# Reading a minibinder's interface with a bacterial acylphosphatase

The target, a bacterial acylphosphatase: MVILKAKIYGKVQGVWFRKYTYDFAKCIGLVGIVKNLEDGSVLAKVSGRDDKLEQFKEFLVKGSPDSRVDKIDYSWQDSSTEYLTFEIES

The starting minibinder, 79 residues long: SAEARRLARLRRLAQRLVRQIDADFSESLETVFRRLRRDGVVITIPAFHVIKTVVHRYSQAKRRAAGIDESEDAYLAAQ

Folding the sequences together gives this model.
């Protein structure tokens, strides 16, 4: 499974970023995870159709209503992991 | 423009729906989307951001008026 990995920096924890990322992913039919990292960033791993992945990147620029996204690092991961749903991880 | 007018109408509709639904913060967003899709509204990315903001601001104001300060972690653990 080809996975888009995004590491999101800014004011992105404690501002409901994971919730709205989950809601958006479910809305457009993407699978994967979103979680807070110990360095204060948010990690998203997402898979689906290429056009939906581009929409996901566009969503992340704004994020949640109270967030401030300063930078996003993208990378691709070829993994044997197959997500079946989109989930928030702690 | 026509898109701007569409988004403005959508914002007003979402505002009415969140007041009508007034039962549950997490359910308000999903319920608003379900209601709009049932009525044939296409949820584009700009539309998603409009609806998201309406629901979020309503929920913030409601929690503040009730003196409730539920943390993001506590909310997510209850889902």
């Amino acid at each position: 499974m080809v996975i888009l990995k995004a590491k999101i920096y800014g004011k992105v924890q404690g501002v409901w970023f994971r919730k709205y990322t989950y809601d958006f992913a479910k809305c457009i039919g993407l699978v994967g995870i979103v979680k807070n990292l110990e360095d204060g960033s948010v990690l998203a791993k997402v898979s689906g159709r290429d056009d939906k992945l581009e929409q996901f990147k566009e969503f992340l620029v704004k994020g949640s209503p109270d967030s401030r996204v300063d930078k996003i690092d993208y990378s691709w991961q070829d993994s044997s992991t197959e997500y079946l749903t989109f989930e928030i991880e702690s | 423009s026509a898109e701007a007018r569409r988004l403005a109408r959508l914002r007003r509709l979402a505002q009415r729906l969140v007041r009508q639904i007034d039962a549950d913060f997490s359910e308000s967003l999903e319920t608003v989307f379900r209601r709009l899709r049932r009525d044939g509204v296409v949820i584009t990315i700009p539309a998603f951001h409009v609806i998201k903001t309406v629901v979020h601001r309503y929920s913030q104001a409601k929690r503040r008026a009730a003196g409730i300060d539920e943390s993001e972690d506590a909310y997510l653990a209850a889902q």

The site spans two target helices, one carrying Arg18, Lys19, Tyr20, Asp23, Phe24 and Cys27, the other Phe59 and Lys62. Beside them lie two loops, Gly14 to Trp16 and Gly63 to Asp66.

All structures and binding outcomes here are computed, not measured. Each mutant is made from the running best and compared with it.

## 1. Phe33Met

Q: Binder Phe33, in helix 2, has no steady target contact. What does methionine do?

A: The mutant is a better predicted binder and becomes the running best. Met33 rests against target Cys27, whose backbone loses a hydrogen bond from binder Arg37. The flexible side chain probably fits this spot more easily.

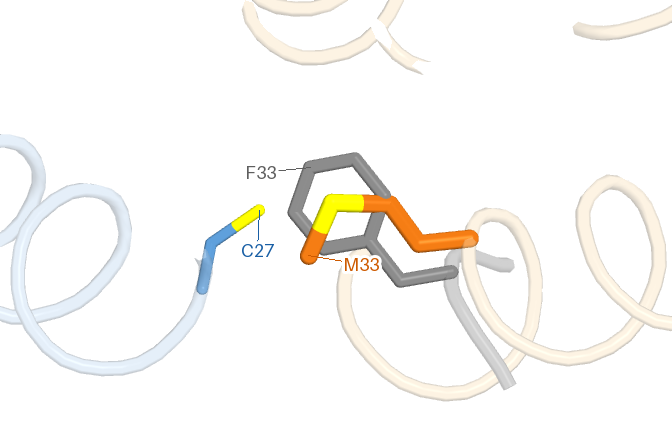
Phe33Met, with the old side chain gray, the new one orange and target Cys27 blue. Only one of the repeated predictions is pictured each time, with dashes for its possible hydrogen bonds; the text follows the consensus of the predictions, so the two can differ.

## 2. Ala23Gly

Q: Binder Ala23 sits in a loop, without lasting target contact. Does removing its methyl group matter?

A: The mutation is predicted to be tolerated, but is not kept. Glycine makes no steady contact either.

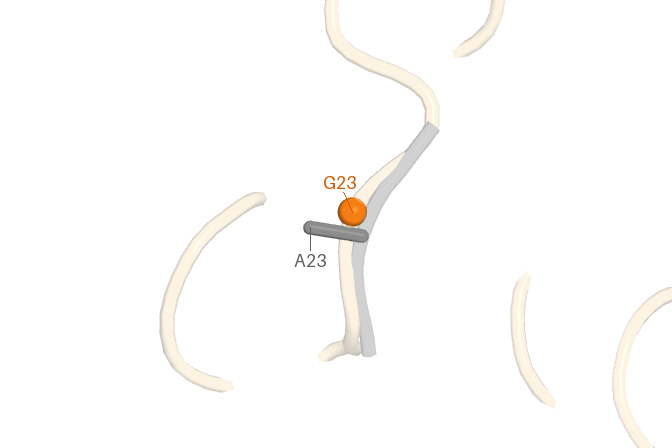
Ala23Gly, with no target residue near enough to draw.

## 3. Glu70Thr

Q: Binder loop residue Glu70 only grazes target Trp16. How does threonine fare?

A: The modelled interface improves greatly, giving a new running best. Thr70 also just grazes Trp16, but binder Gln60 now packs against that ring, while contacts with target Arg18, Asp66 and Ile88 drop away. These shifts do not readily explain so large a gain.

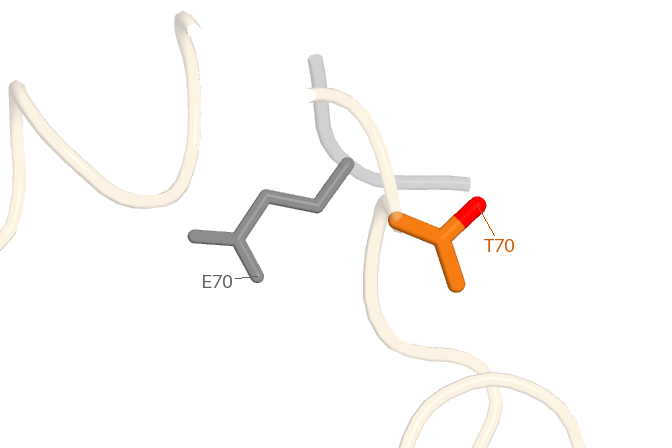
Glu70Thr, with no target residue in drawing range.

## 4. Ser26Asn

Q: Binder Ser26, in helix 2, brushes target Lys19. What about asparagine?

A: Predicted binding is about the same, and serine stays. Asn26 finds no steady partner.

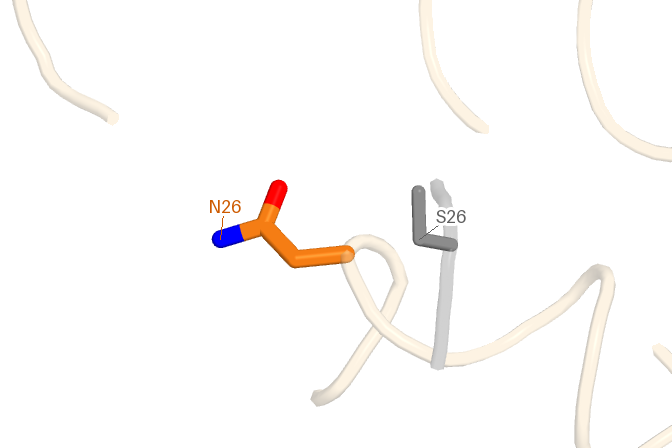
Ser26Asn, with the old binder overlaid on the new pose and no target residue nearby.

## 5. Glu72Lys

Q: Binder Glu72, in helix 4, hydrogen-bonds to the backbone of target Gly14, Val15 and Trp16, lies against Trp16 and forms a salt bridge with Arg18. What if its charge is reversed?

A: This is a far poorer predicted binder, with no reliable placement on the target. Lysine cannot accept hydrogen bonds from backbone NH groups and probably repels Arg18.

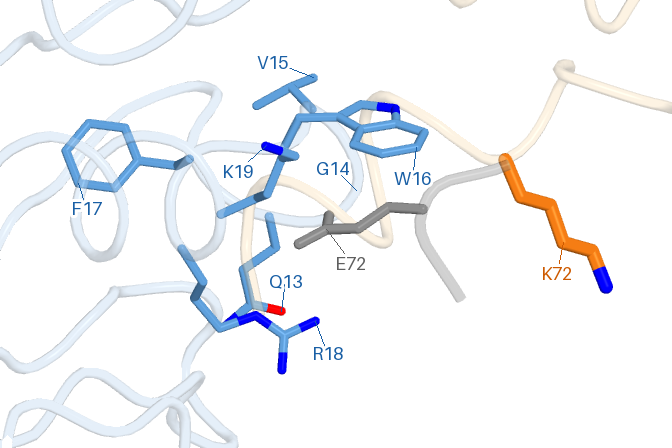
Glu72Lys laid onto the earlier pose, beside target Gln13 to Lys19.

## 6. Glu72Val

Q: Can uncharged valine replace binder Glu72 against the target loop and Arg18?

A: The swap is predicted to be severely damaging, and no dependable pose emerges. Losing the carboxylate thus seems harmful even without charge reversal.

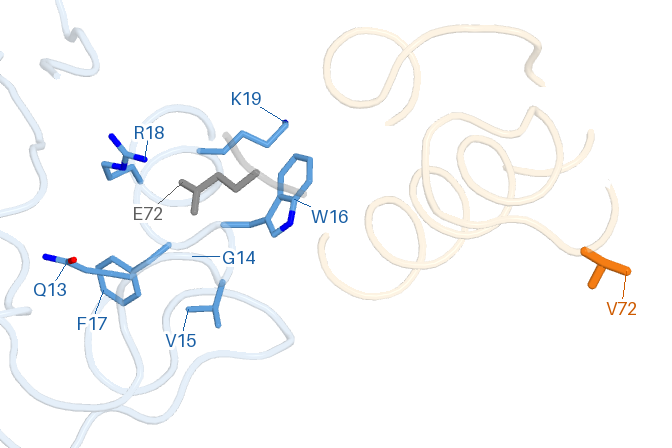
Glu72Val laid onto the earlier pose, beside target Gln13 to Lys19.

## 7. His49Asn

Q: Binder His49, in helix 3, leans on target Phe59 and Lys62. What happens with asparagine?

A: The modelled interface deteriorates sharply. Asn49 only skims Lys62, suggesting that the small amide cannot fill the ring's space.

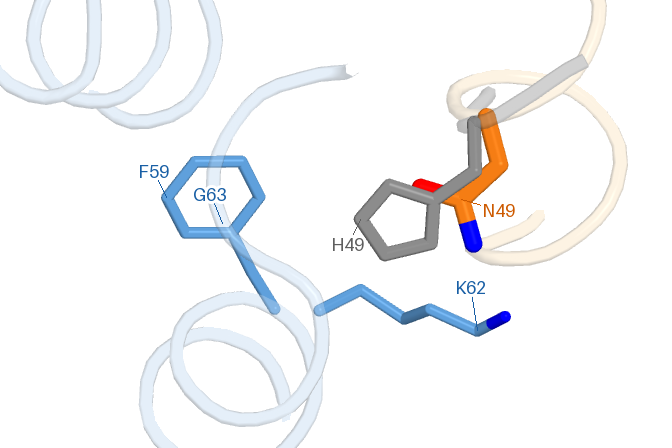
His49Asn with target Phe59, Lys62 and Gly63.

## 8. Thr53Tyr

Q: Binder Thr53, in helix 3, sits against target Pro65. What does an aromatic ring change?

A: Predicted binding holds level, and threonine stays. Tyr53 lightly touches target Tyr20 and Pro65, while binder Lys52 leaves the target's Gly63 to Pro65 stretch for a salt bridge with Asp23, near like-charged Lys19. Gains and losses may cancel.

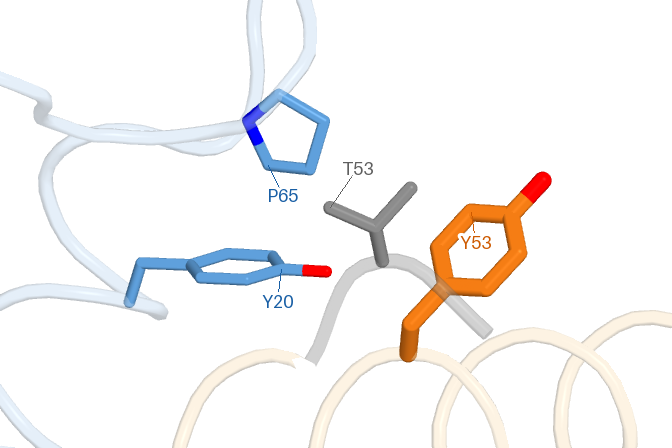
Thr53Tyr with target Tyr20 and Pro65.

## 9. Arg57Lys

Q: Binder Arg57, in helix 3, forms a salt bridge with target Asp66. How does lysine compare?

A: It makes a much poorer predicted binder. Lys57 has no steady contact, and binder Lys52 loses its packing against target Ser64. Arginine's reach and forked tip probably matter beyond its charge.

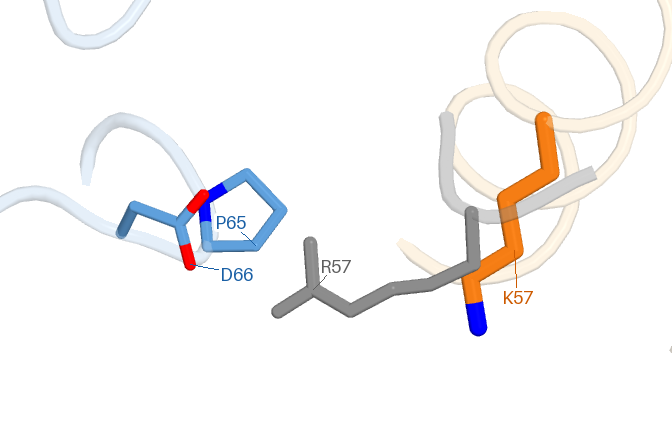
Arg57Lys with target Pro65 and Asp66.

## 10. Phe48Trp

Q: Binder Phe48, in helix 3, nestles among target Asp23, Phe24, Cys27 and Phe59. What does a larger ring do?

A: Tryptophan is predicted to be tolerated, but is not carried forward. It touches the same residues, so the extra bulk apparently adds little.

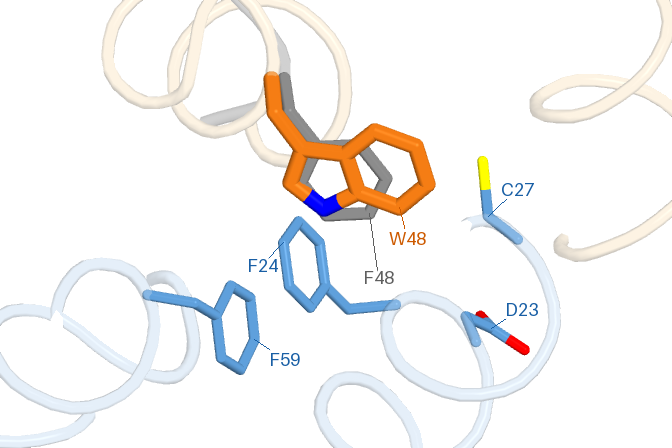
Phe48Trp with target Asp23, Phe24, Cys27 and Phe59.

## 11. Glu72Trp

Q: Binder Glu72 packs against target Trp16 alongside its polar contacts. How does tryptophan fare here?

A: The mutation is predicted to be highly damaging, leaving the pose uncertain. Aromatic surface seems no substitute for the carboxylate's bonds.

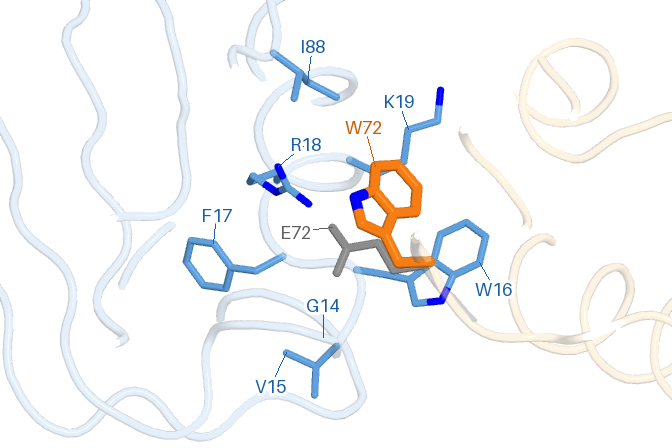
Glu72Trp with target Gly14 to Lys19 and Ile88.

## 12. Glu72Arg

Q: What if arginine takes binder Glu72's place at the target loop and Arg18?

A: A far poorer predicted binder results, again without a trustworthy pose. Arginine donates hydrogen bonds where the loop likely needs an acceptor.

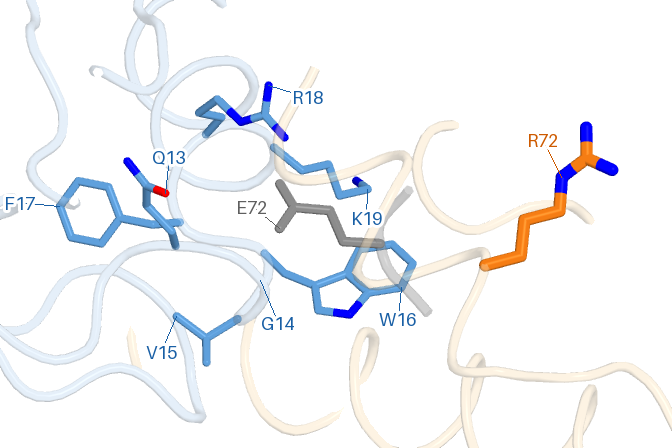
Glu72Arg laid onto the earlier pose, beside target Gln13 to Lys19.

## 13. Lys52Trp

Q: Binder Lys52, in helix 3, lies along target Tyr20, Ser64 and Pro65 and hydrogen-bonds to the Gly63 backbone. What does tryptophan do?

A: It is predicted to be strongly advantageous and joins the running best. Trp52 contacts target Trp16, Lys19, Tyr20, Asp23 and Pro65, with a hydrogen bond to Asp23. Binder His49 also replaces His56 as hydrogen-bond partner to target Tyr20. The broad indole probably helps by bridging the target's helix and both loops.

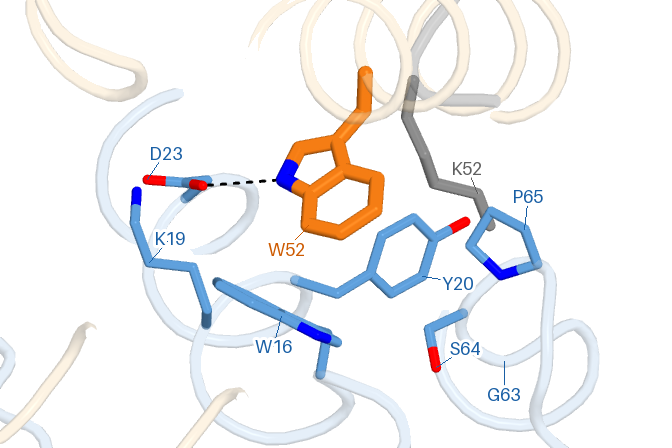
Lys52Trp with target Trp16, Lys19, Tyr20, Asp23 and Gly63 to Pro65.

## 14. Ser26Asp

Q: Binder Ser26 now hydrogen-bonds to target Lys19. What does a negative charge change?

A: The prediction hardly moves, so serine remains. Asp26 forms a salt bridge with Lys19, but repulsion from nearby target Asp23 may offset it.

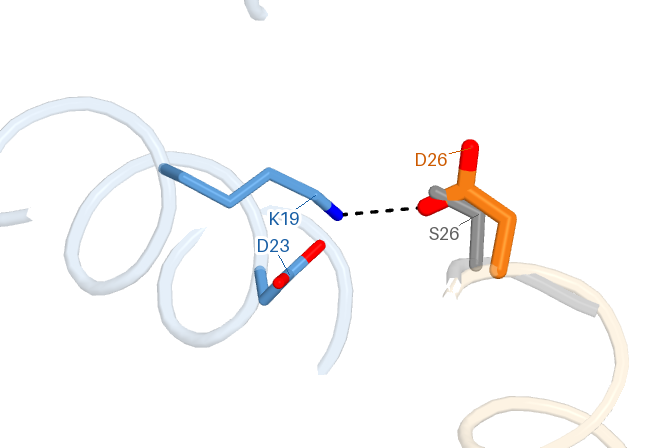
Ser26Asp with target Lys19 and Asp23.

## 15. Glu72Lys

Q: Binder Glu72 still holds the target loop and Arg18. How does lysine fare now that the binder carries Trp52?

A: The modelled interface deteriorates. Lys72 has no steady contact, although the backbone of binder Gln79 bonds to target Arg18. Trp52 may keep the binder docked without making up for the lost loop bonds.

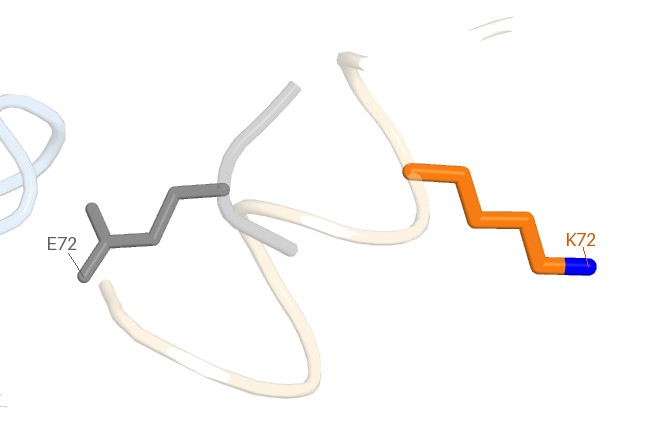
Glu72Lys, with the old binder overlaid on the new pose and no target residue nearby.

## 16. Trp52Arg

Q: Binder Trp52 spans target Trp16, Lys19, Tyr20, Asp23 and Pro65. Can arginine do the same job?

A: The mutant is a much poorer predicted binder. Arg52 forms a salt bridge with Asp23 but packs only against Tyr20, suggesting that broad coverage outweighs charge pairing here.

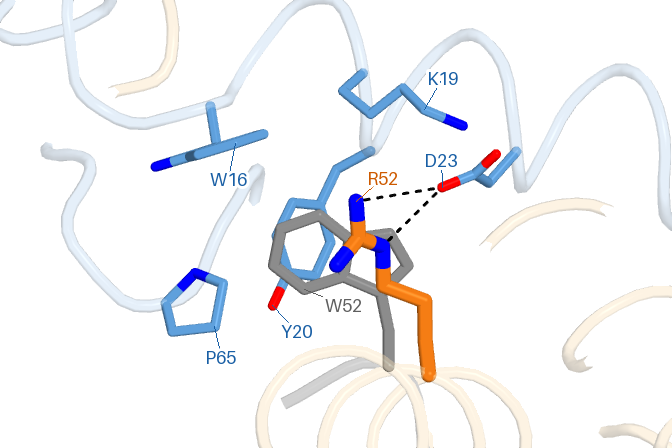
Trp52Arg with target Trp16, Lys19, Tyr20, Asp23 and Pro65.

## 17. Glu72Arg

Q: In the Trp52 binder, what happens when arginine replaces Glu72 at the target loop and Arg18?

A: The change is predicted to be damaging. Arg72 finds no stable partner, and binder Phe25 and Gln60 come off target Trp16. New bonds from the binder's terminal backbone to Arg18 apparently cannot compensate.

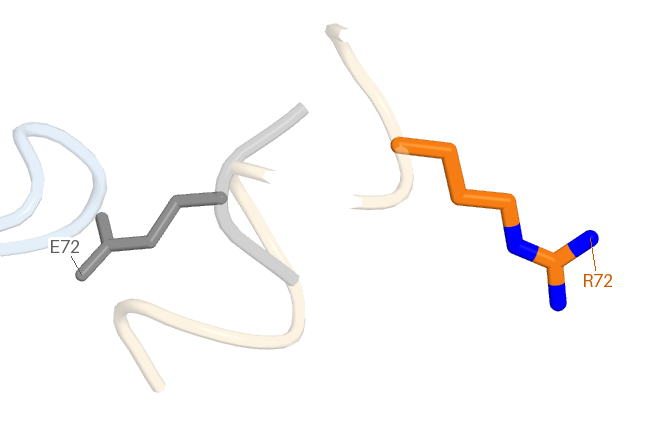
Glu72Arg, with the old binder overlaid on the new pose and no target residue nearby.

## 18. Tyr75Val

Q: Binder Tyr75, in helix 4, rests on target Trp16 and Lys19. How does valine compare?

A: Valine gives a poorer predicted binder. It keeps only the Trp16 contact, and while binder Leu76 picks up target Lys19, binder Phe25 slips off Trp16. The smaller side chain probably covers this patch less well.

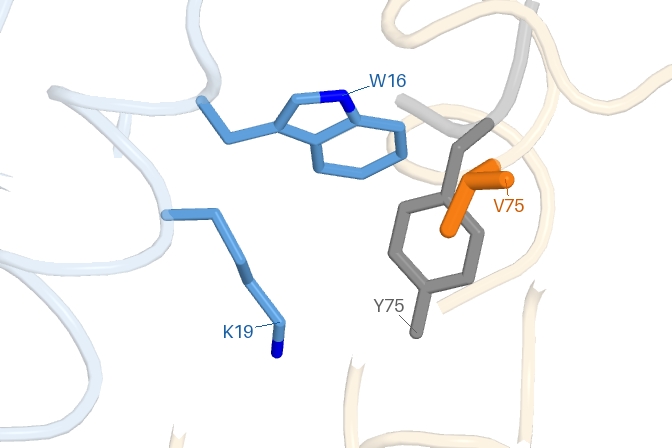
Tyr75Val with target Trp16 and Lys19.

## What this target wants

The overall best design carries Phe33Met + Glu70Thr + Lys52Trp. It is a far better predicted binder than the start, with a confidently modelled interface.

Its sequence: SAEARRLARLRRLAQRLVRQIDADFSESLETVMRRLRRDGVVITIPAFHVIWTVVHRYSQAKRRAAGIDTSEDAYLAAQ

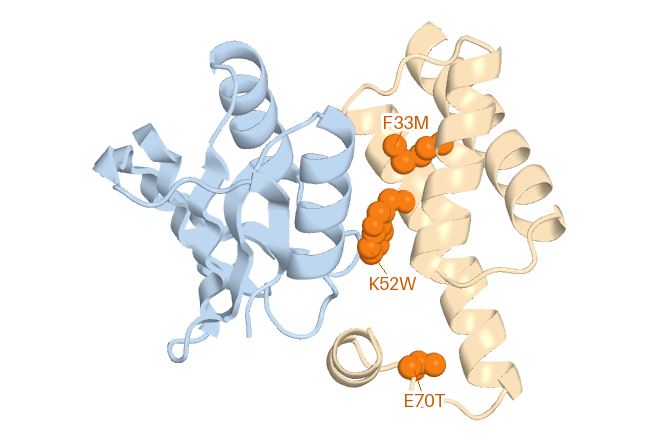
The final complex, target pale blue and binder pale orange, with Phe33Met + Glu70Thr + Lys52Trp as orange spheres.

The predictions favor two anchors on the binder: glutamate at 72, facing the target's Gly14 to Trp16 backbone and Arg18, and tryptophan at 52, covering the surface around target Tyr20. Around these, they favor rings at binder positions 48 (phenylalanine or tryptophan), 49 (histidine) and 75 (tyrosine), with methionine at 33 against target Cys27. Threonine at binder position 70 is favored for unclear reasons. Arginine is preferred to lysine at 57, though its salt bridge is absent from the final model.

The models argue against replacing binder Glu72 with a positive or hydrophobic residue, shrinking the side chains at 49 and 75, or trading the indole at 52 for a positive charge.